Target, adenylosuccinate synthase from an Acetobacteraceae bacterium (possibly a single domain): MKHLLLTVFLSISPIVAFAHGTAPAAQHGGTVAETSDDHWVELVITGRLISVYVGDQANTPIPSARVGGKATVLIGGKSQKVMLVPADANRLTGQLDPAATGKVTAVLALTINDKPSQVRFTLTQP

Starting nanobody, numbered sequentially along the chain: QVQLQESGGGLVQAGGSLRLSCAKSGRGDNIYAMGWFRQAPGKEREFVAAIRLSDGYTNYADSVKGRFTILRDKGMNTAYLQMNSLEPEDTAVYYCAARQRIPGVRPNYPFWGQGTQVTVSS

This is the structural model for those sequences.
């Protein structure tokens, strides 16, 4: 007489990957915009700290040693100019006073590989 | 969907020239730019050149500046890569690619051709 053993396999193999069509563009939690010369710029504001990342149209980061510039930041109707300086290999930083809250407009006047470039951001800080 | 088809690859002596073509066809999204990438055996795919379709603005990798020229036709359906003064290190499979511009999103190239071989002999 044959005994038929039914073995229930609990197989859990779904990869919970959100393969949705829109991945966040930002790599550092900021806001991304493109310049007219096909560079991208990511702007990150955390309290008083501005961080700026720049890359080319192939999405390759540009060394911070090849980037310079200033930010003009408007918060609550008051503007301030912030010098951007290299902080690590691919990041420039600047300091806000006071810290950013609410609606922020920032215009970045950059020099990328010795060529002038400009980009504008409008964002909301919690 | 957007389809890209390369042509014009082949074997050439060092110092020679080739002209690659990439025809864009099919119904697709608004294409912002067309470009060329290449991949040599055992190497990562690298950017070569791109042209913005609306106004012809160009970008080049440093390794090809002065030797390669990217062009587009007025119909914005074909990109060309004129490759002059070819060197053995230019040997690679050359891929046509196309990108969209999505506000707030870093550049990406979702559309690719099948590639065309360029071989530069010494």
């Amino acid at each position: 007489m044959k005994h038929l053993l039914l073995t229930v396999f609990l197989s859990i193999s779904p990869i919970v990957a959100f393969a949705h069509g829109t991945a966040p563009a930002a790599q550092h939690g900021g806001t991304v915009a493109e310049t007219s010369d096909d560079h991208w710029v990511e702007l990150v504001i955390t309290g008083r700290l501005i961080s700026v990342y720049v890359g080319d149209q192939a999405n390759t980061p540009i060394p911070s040693a090849r980037v310079g510039g200033k930010a003009t930041v408007l918060i609550g109707g008051k503007s301030q100019k912030v010098m951007l300086v290299p902080a690590d290999a691919n990041r420039l930083t600047g300091q806000l006073d006071p810290a950013a809250t609410g609606k922020v407009t920032a215009v970045l006047a950059l020099t990328i590989n010795d060529k002038p470039s400009q980009v504008r951001f409008t964002l909301t800080q919690p | 969907q957007v389809q890209l088809q390369e042509s014009g690859g082949g074997l050439v002596q060092a110092g020679g020239s080739l002209r690659l073509s990439c025809a864009k066809s099919g119904r697709g999204d608004n294409i912002y730019a067309m470009g060329w990438f290449r991949q040599a055996p055992g190497k990562e795919r690298e950017f070569v050149a791109a042209i913005r379709l609306s106004d012809g603005y160009t970008n080049y990798a440093d390794s090809v500046k002065g030797r390669f020229t990217i062009l587009r036709d007025k119909g914005m359906n074909t990109a060309y890569l004129q490759m002059n003064s070819l060197e053995p290190e230019d040997t690679a499979v050359y891929y046509c690619a196309a990108r969209q511009r999505i506000p707030g999103v870093r550049p990406n190239y979702p559309f690719w051709g099948q590639g065309t071989q360029v071989t530069v002999s010494s």

The site combined an acidic stretch of the target (E34, D37 and D38) with V32, W40 and loops around A25 and Q57. The nanobody's Y32 and R52 met D38, its R99 and R101 met E34, and its R106 and P107 lay against W40. All structures and binding effects here were computed predictions, with no experimental measurement behind them. Each mutant was compared with the parent sequence, meaning the best nanobody up to that point.

The first mutant combined N to Q at position 59, P to Y at 107 and Y to F at 109. In the parent, all three bordered the target's Q57, and P107 also touched its W40. The mutant ranked far lower. No reliable pose emerged, and the mutations could not be judged separately.

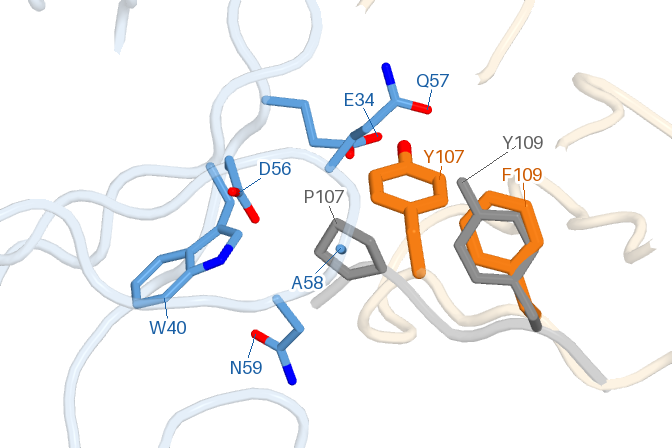
P to Y at 107 and Y to F at 109 near the target's W40 and Q57, with old side chains gray, new ones orange and target residues blue. In every panel, a dashed line is a polar contact in that particular model; the discussion ignores those that don't recur across predictions.

Next came N to P at position 59, R to K at 101 and Y to F at 109. Of these, R101 had made a salt bridge with the target's E34 and hydrogen-bonded to its backbone. Affinity was expected to fall sharply, and the pose was uncertain. Lysine keeps the charge but may not reproduce arginine's hydrogen bonds, though the other mutations could equally have been responsible.

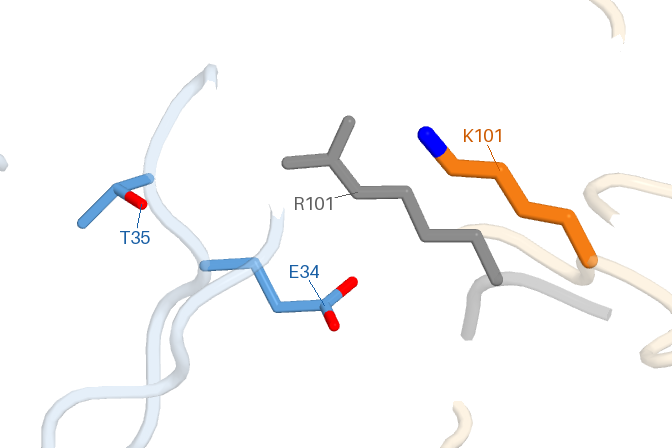
R to K at 101 beside the target's E34 and T35.

Another mutant carried Y to F at position 57, G to S at 104 and R to N at 106. Y57 had rested on the target's D37, G104 had grazed A25 and V32, and R106 had spanned Q27, V32, W40 and N59. It ranked far lower, with no dependable pose. Shortening the far-reaching arginine was one plausible cause.

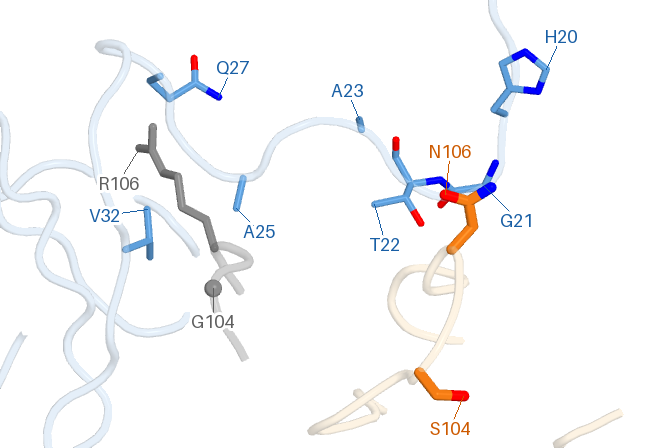
R to N at 106 and G to S at 104 near the target's A25, Q27 and V32.

N to D at position 59 was then paired with V to A at 105 and Y to S at 109. The old residues had touched the target's Q57, A25 and, faintly, Q57 and A58, respectively. These mutations were expected to reduce affinity greatly. The model found no convincing pose, perhaps because packing was lost or because negative charge was added near an acidic surface.

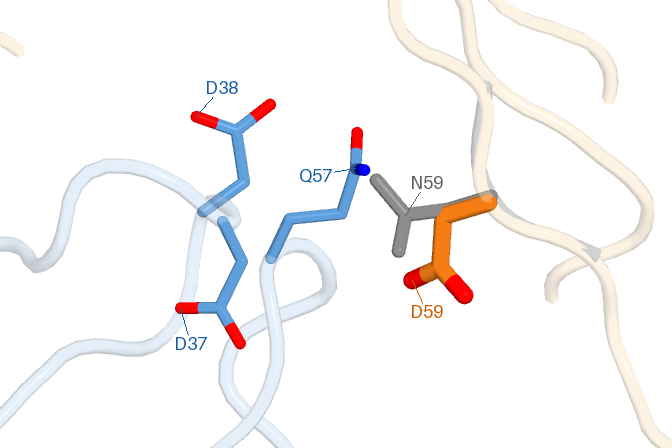
N to D at 59 with the target's D37, D38 and Q57.

N to T at position 108 changed a CDR3 residue that had no steady contact with the target. The mutant ranked far lower and could not be placed reliably. Contacts did not explain this result.

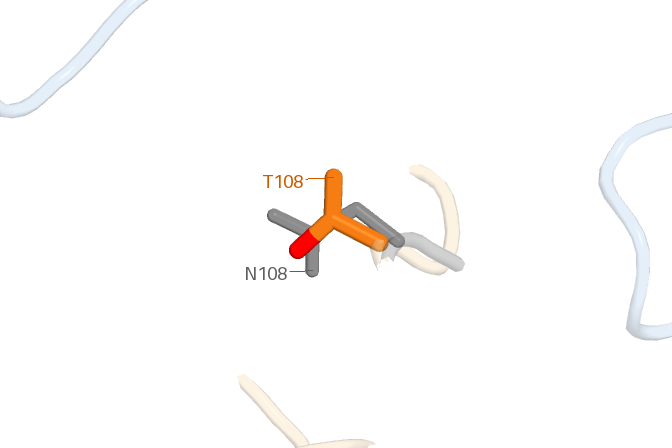
N to T at 108, with no target residue close enough to draw.

The following mutant had Y to L at position 32, G to S at 104 and P to E at 107. Y32 had hydrogen-bonded to the target's D38, G104 had sat near V32, and P107 had lain on W40 and Q57. Predicted affinity dropped steeply, and the pose was unresolved. Leucine cannot make that hydrogen bond, and glutamate might be repelled by the target's E34, but neither effect was isolated.

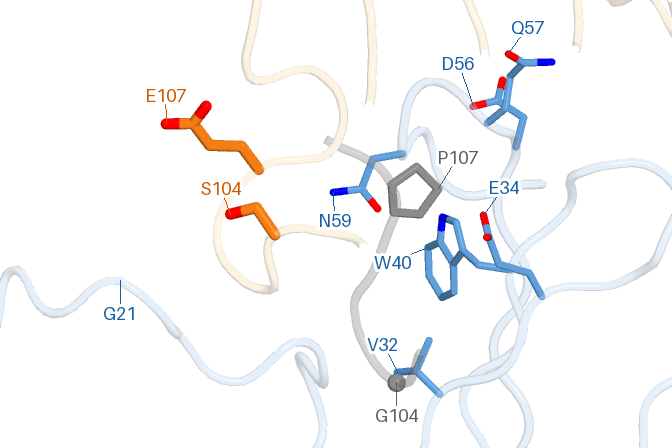
P to E at 107 and G to S at 104 near the target's V32, E34 and W40.

Y to W at position 109 replaced a CDR3 tyrosine that only brushed the target's Q57 and A58. This mutation was expected to enhance affinity greatly, and the mutant became the parent sequence. W109 packed against Q57 and hydrogen-bonded to its backbone, probably because the larger ring offered both surface and a well-placed NH. The nanobody's R99 also gained a hydrogen bond to Q57, and its R106 gained packing and a backbone hydrogen bond with P24. Meanwhile, its F47 and N59 stopped packing on Q57, and V105 left A25.

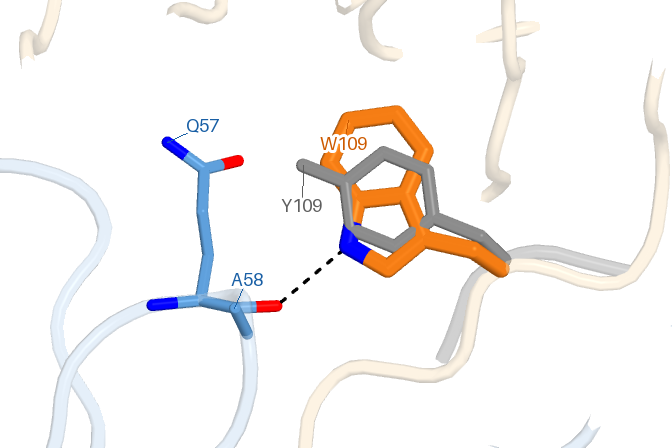
Y to W at 109 beside the target's Q57 and A58.

R to T at position 106 altered the residue that now touched the target's P24, A25, Q27, V32, W40 and N59. The mutant ranked far below its parent, without a trustworthy pose. Threonine was probably too short to cover that surface.

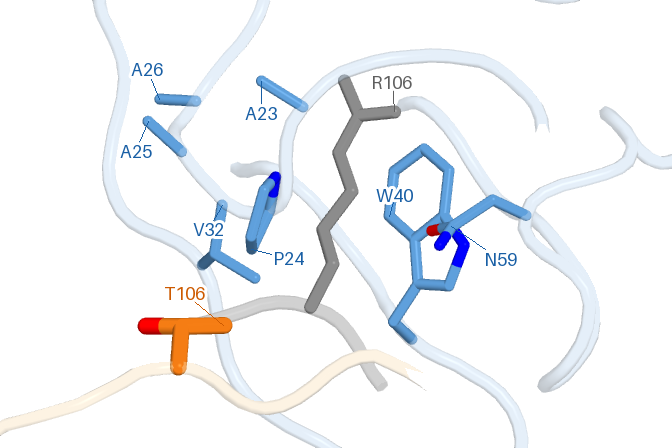
R to T at 106 among the target's P24, V32, W40 and N59.

R to Y at position 99 exchanged an arginine that formed a salt bridge with the target's E34 and a hydrogen bond with Q57. A large loss of affinity was predicted. No pose was secure, and the missing positive charge beside E34 was a likely reason.

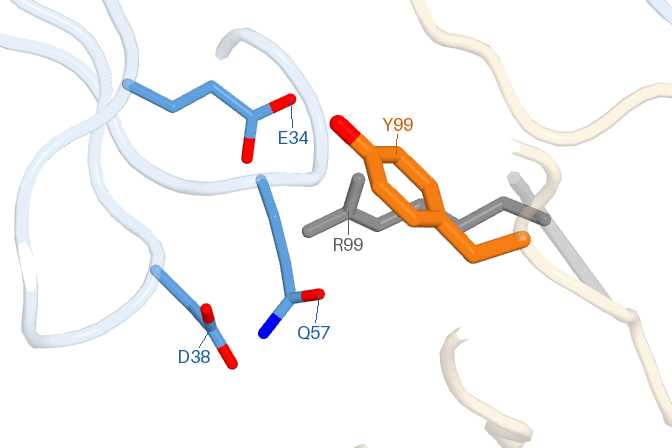
R to Y at 99 near the target's E34, D38 and Q57.

R to F at position 106 put an aromatic ring in place of the arginine lying across the target's V32 and W40. It ranked far lower, and its placement was uncertain. Together with the threonine result, this suggested that the position needed arginine's length, flexibility or polar tip, and that bulk alone was insufficient.

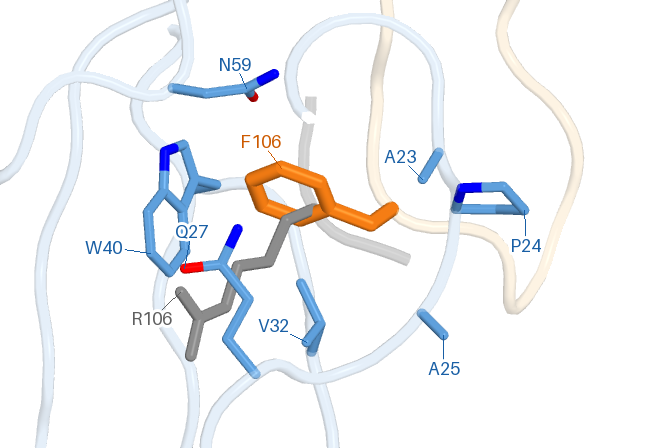
R to F at 106 among the target's P24, Q27, V32 and W40.

Y to F at position 57, V to Q at 105 and N to T at 108 were tried together. Y57 had packed on the target's D37, V105 had skimmed P24, V32 and E34, and N108 had no lasting contact. The combination was expected to reduce affinity substantially and gave no credible pose. Losing the tyrosine hydroxyl may have mattered, although it had shown no hydrogen bond to the target.

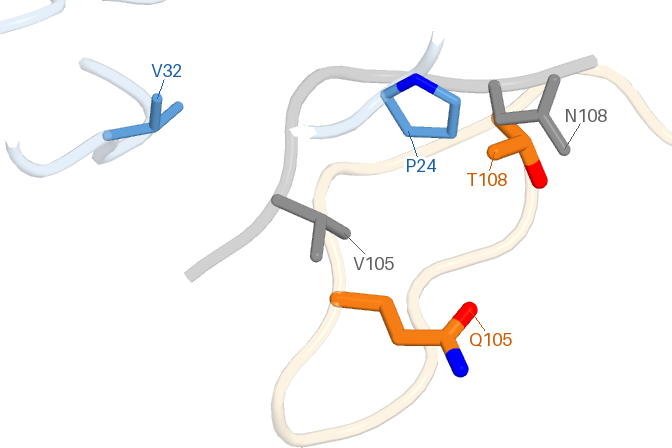
V to Q at 105 and N to T at 108 near the target's P24 and V32.

Q to R at position 100 then accompanied V to Q at 105 and N to T at 108. None of the old residues had touched the target more than lightly. This mutant ranked higher and became the parent sequence, retaining W109. Q105 and T108 both packed on the target's P24, which may have steadied CDR3, while R100 made no steady contact. No mutation could take sole credit: the contrast with the preceding mutant could reflect keeping Y57, adding R100, or both. T108 had fared badly alone in the starting nanobody, so its effect seemed to depend on context.

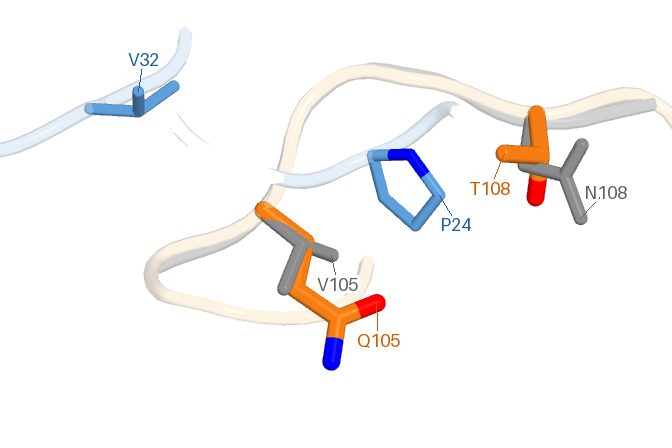
The target's P24 and V32 with V to Q at 105 and N to T at 108.

G to S at position 104 added a side chain where the nanobody just reached the target's V32. The mutant ranked much lower. Serine touched V32 no better, Q105 lost its packing on P24, and R106 lost its backbone bond there. R101 traded its hydrogen bond to the E34 backbone for a salt bridge. Glycine probably allowed a loop shape that serine disfavored.

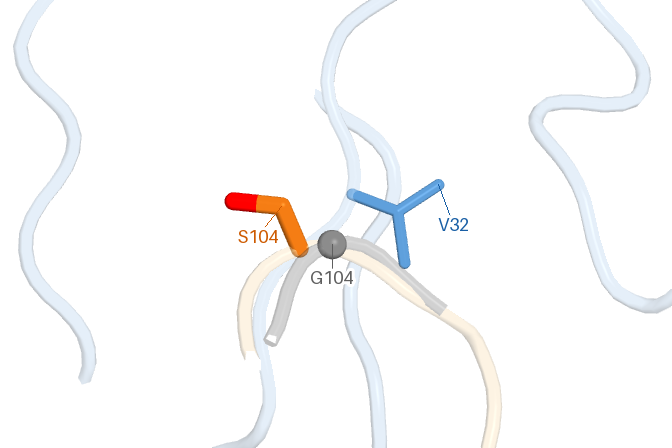
G to S at 104 beside the target's V32.

Y to R at position 32 replaced the CDR1 ring that packed on and hydrogen-bonded to the target's D38. Affinity was expected to decline markedly. R32 formed salt bridges with E34 and D38, and R99 and R101 gained bridges to D38 and E34, respectively. However, the pose shifted, costing R101 its bond to the E34 backbone and P107 its packing on E34. Extra charge pairing apparently could not compensate for the altered fit.

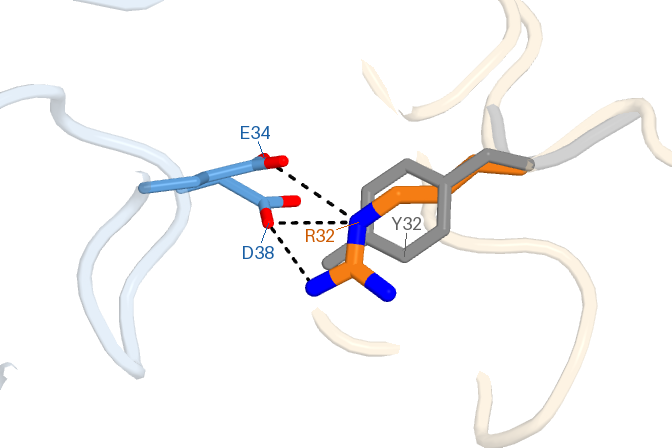
Y to R at 32 with the target's E34 and D38.

Y to V at position 32 put a small hydrophobic residue in place of that same partner of the target's D38. This ranked far lower, with no reliable pose. Since neither valine nor arginine could substitute, tyrosine's combination of ring and hydroxyl seemed to matter.

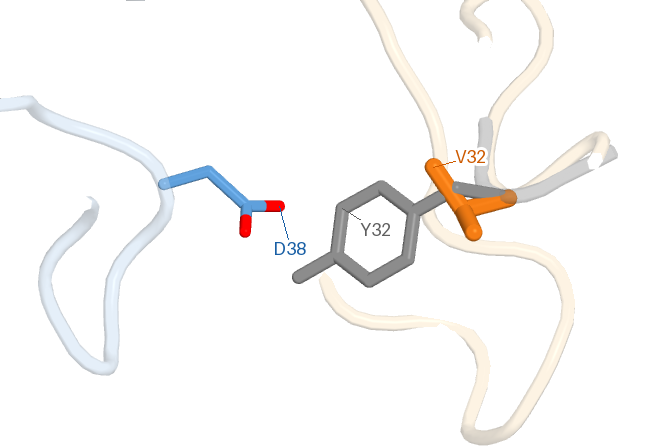
Y to V at 32 beside the target's D38.

P to K at position 107 changed a proline that lay against the target's E34, W40 and Q57, with a backbone hydrogen bond to its N59. The mutation was expected to reduce affinity severely and left the pose in doubt. Tyrosine and glutamate had also appeared here in low-ranking combinations, consistent with a need for proline's compact, rigid ring.

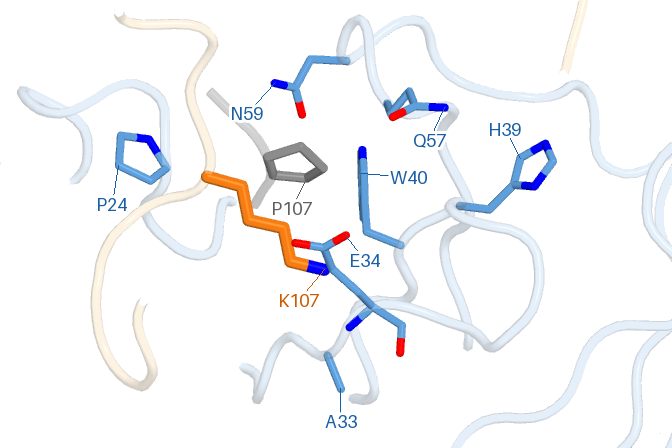
P to K at 107 among the target's E34, W40, Q57 and N59.

The best design overall carried R100, Q105, T108 and W109, ranked far above the start and had a confidently predicted interface: QVQLQESGGGLVQAGGSLRLSCAKSGRGDNIYAMGWFRQAPGKEREFVAAIRLSDGYTNYADSVKGRFTILRDKGMNTAYLQMNSLEPEDTAVYYCAARRRIPGQRPTWPFWGQGTQVTVSS

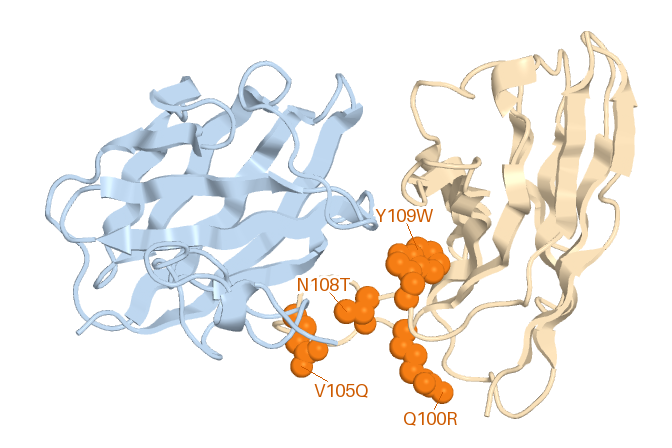
The final complex, with the target pale blue, the nanobody pale orange and side chains differing from the start as orange spheres.

The predictions favored a nanobody that met the target's acidic stretch with arginines at 99 and 101 for E34, and with Y32 and R52 for D38. They favored a long arginine at 106 reaching from the target's P24 to W40, flanked by glycine at 104 and proline at 107. The clearest gain came from tryptophan at 109, which supplied packing and a hydrogen bond at the target's Q57. Q105 and T108 against P24 were supported only as a set with R100. The nanobody's Y57 on D37, F37 and F47 on A58, N59 on Q57 and D62 paired with R66 completed the modelled interface, but were never tested individually. The predictions argued against replacing Y32, R99 or R106, disturbing the glycine and proline that probably shaped CDR3, and adding salt bridges at the expense of the existing fit.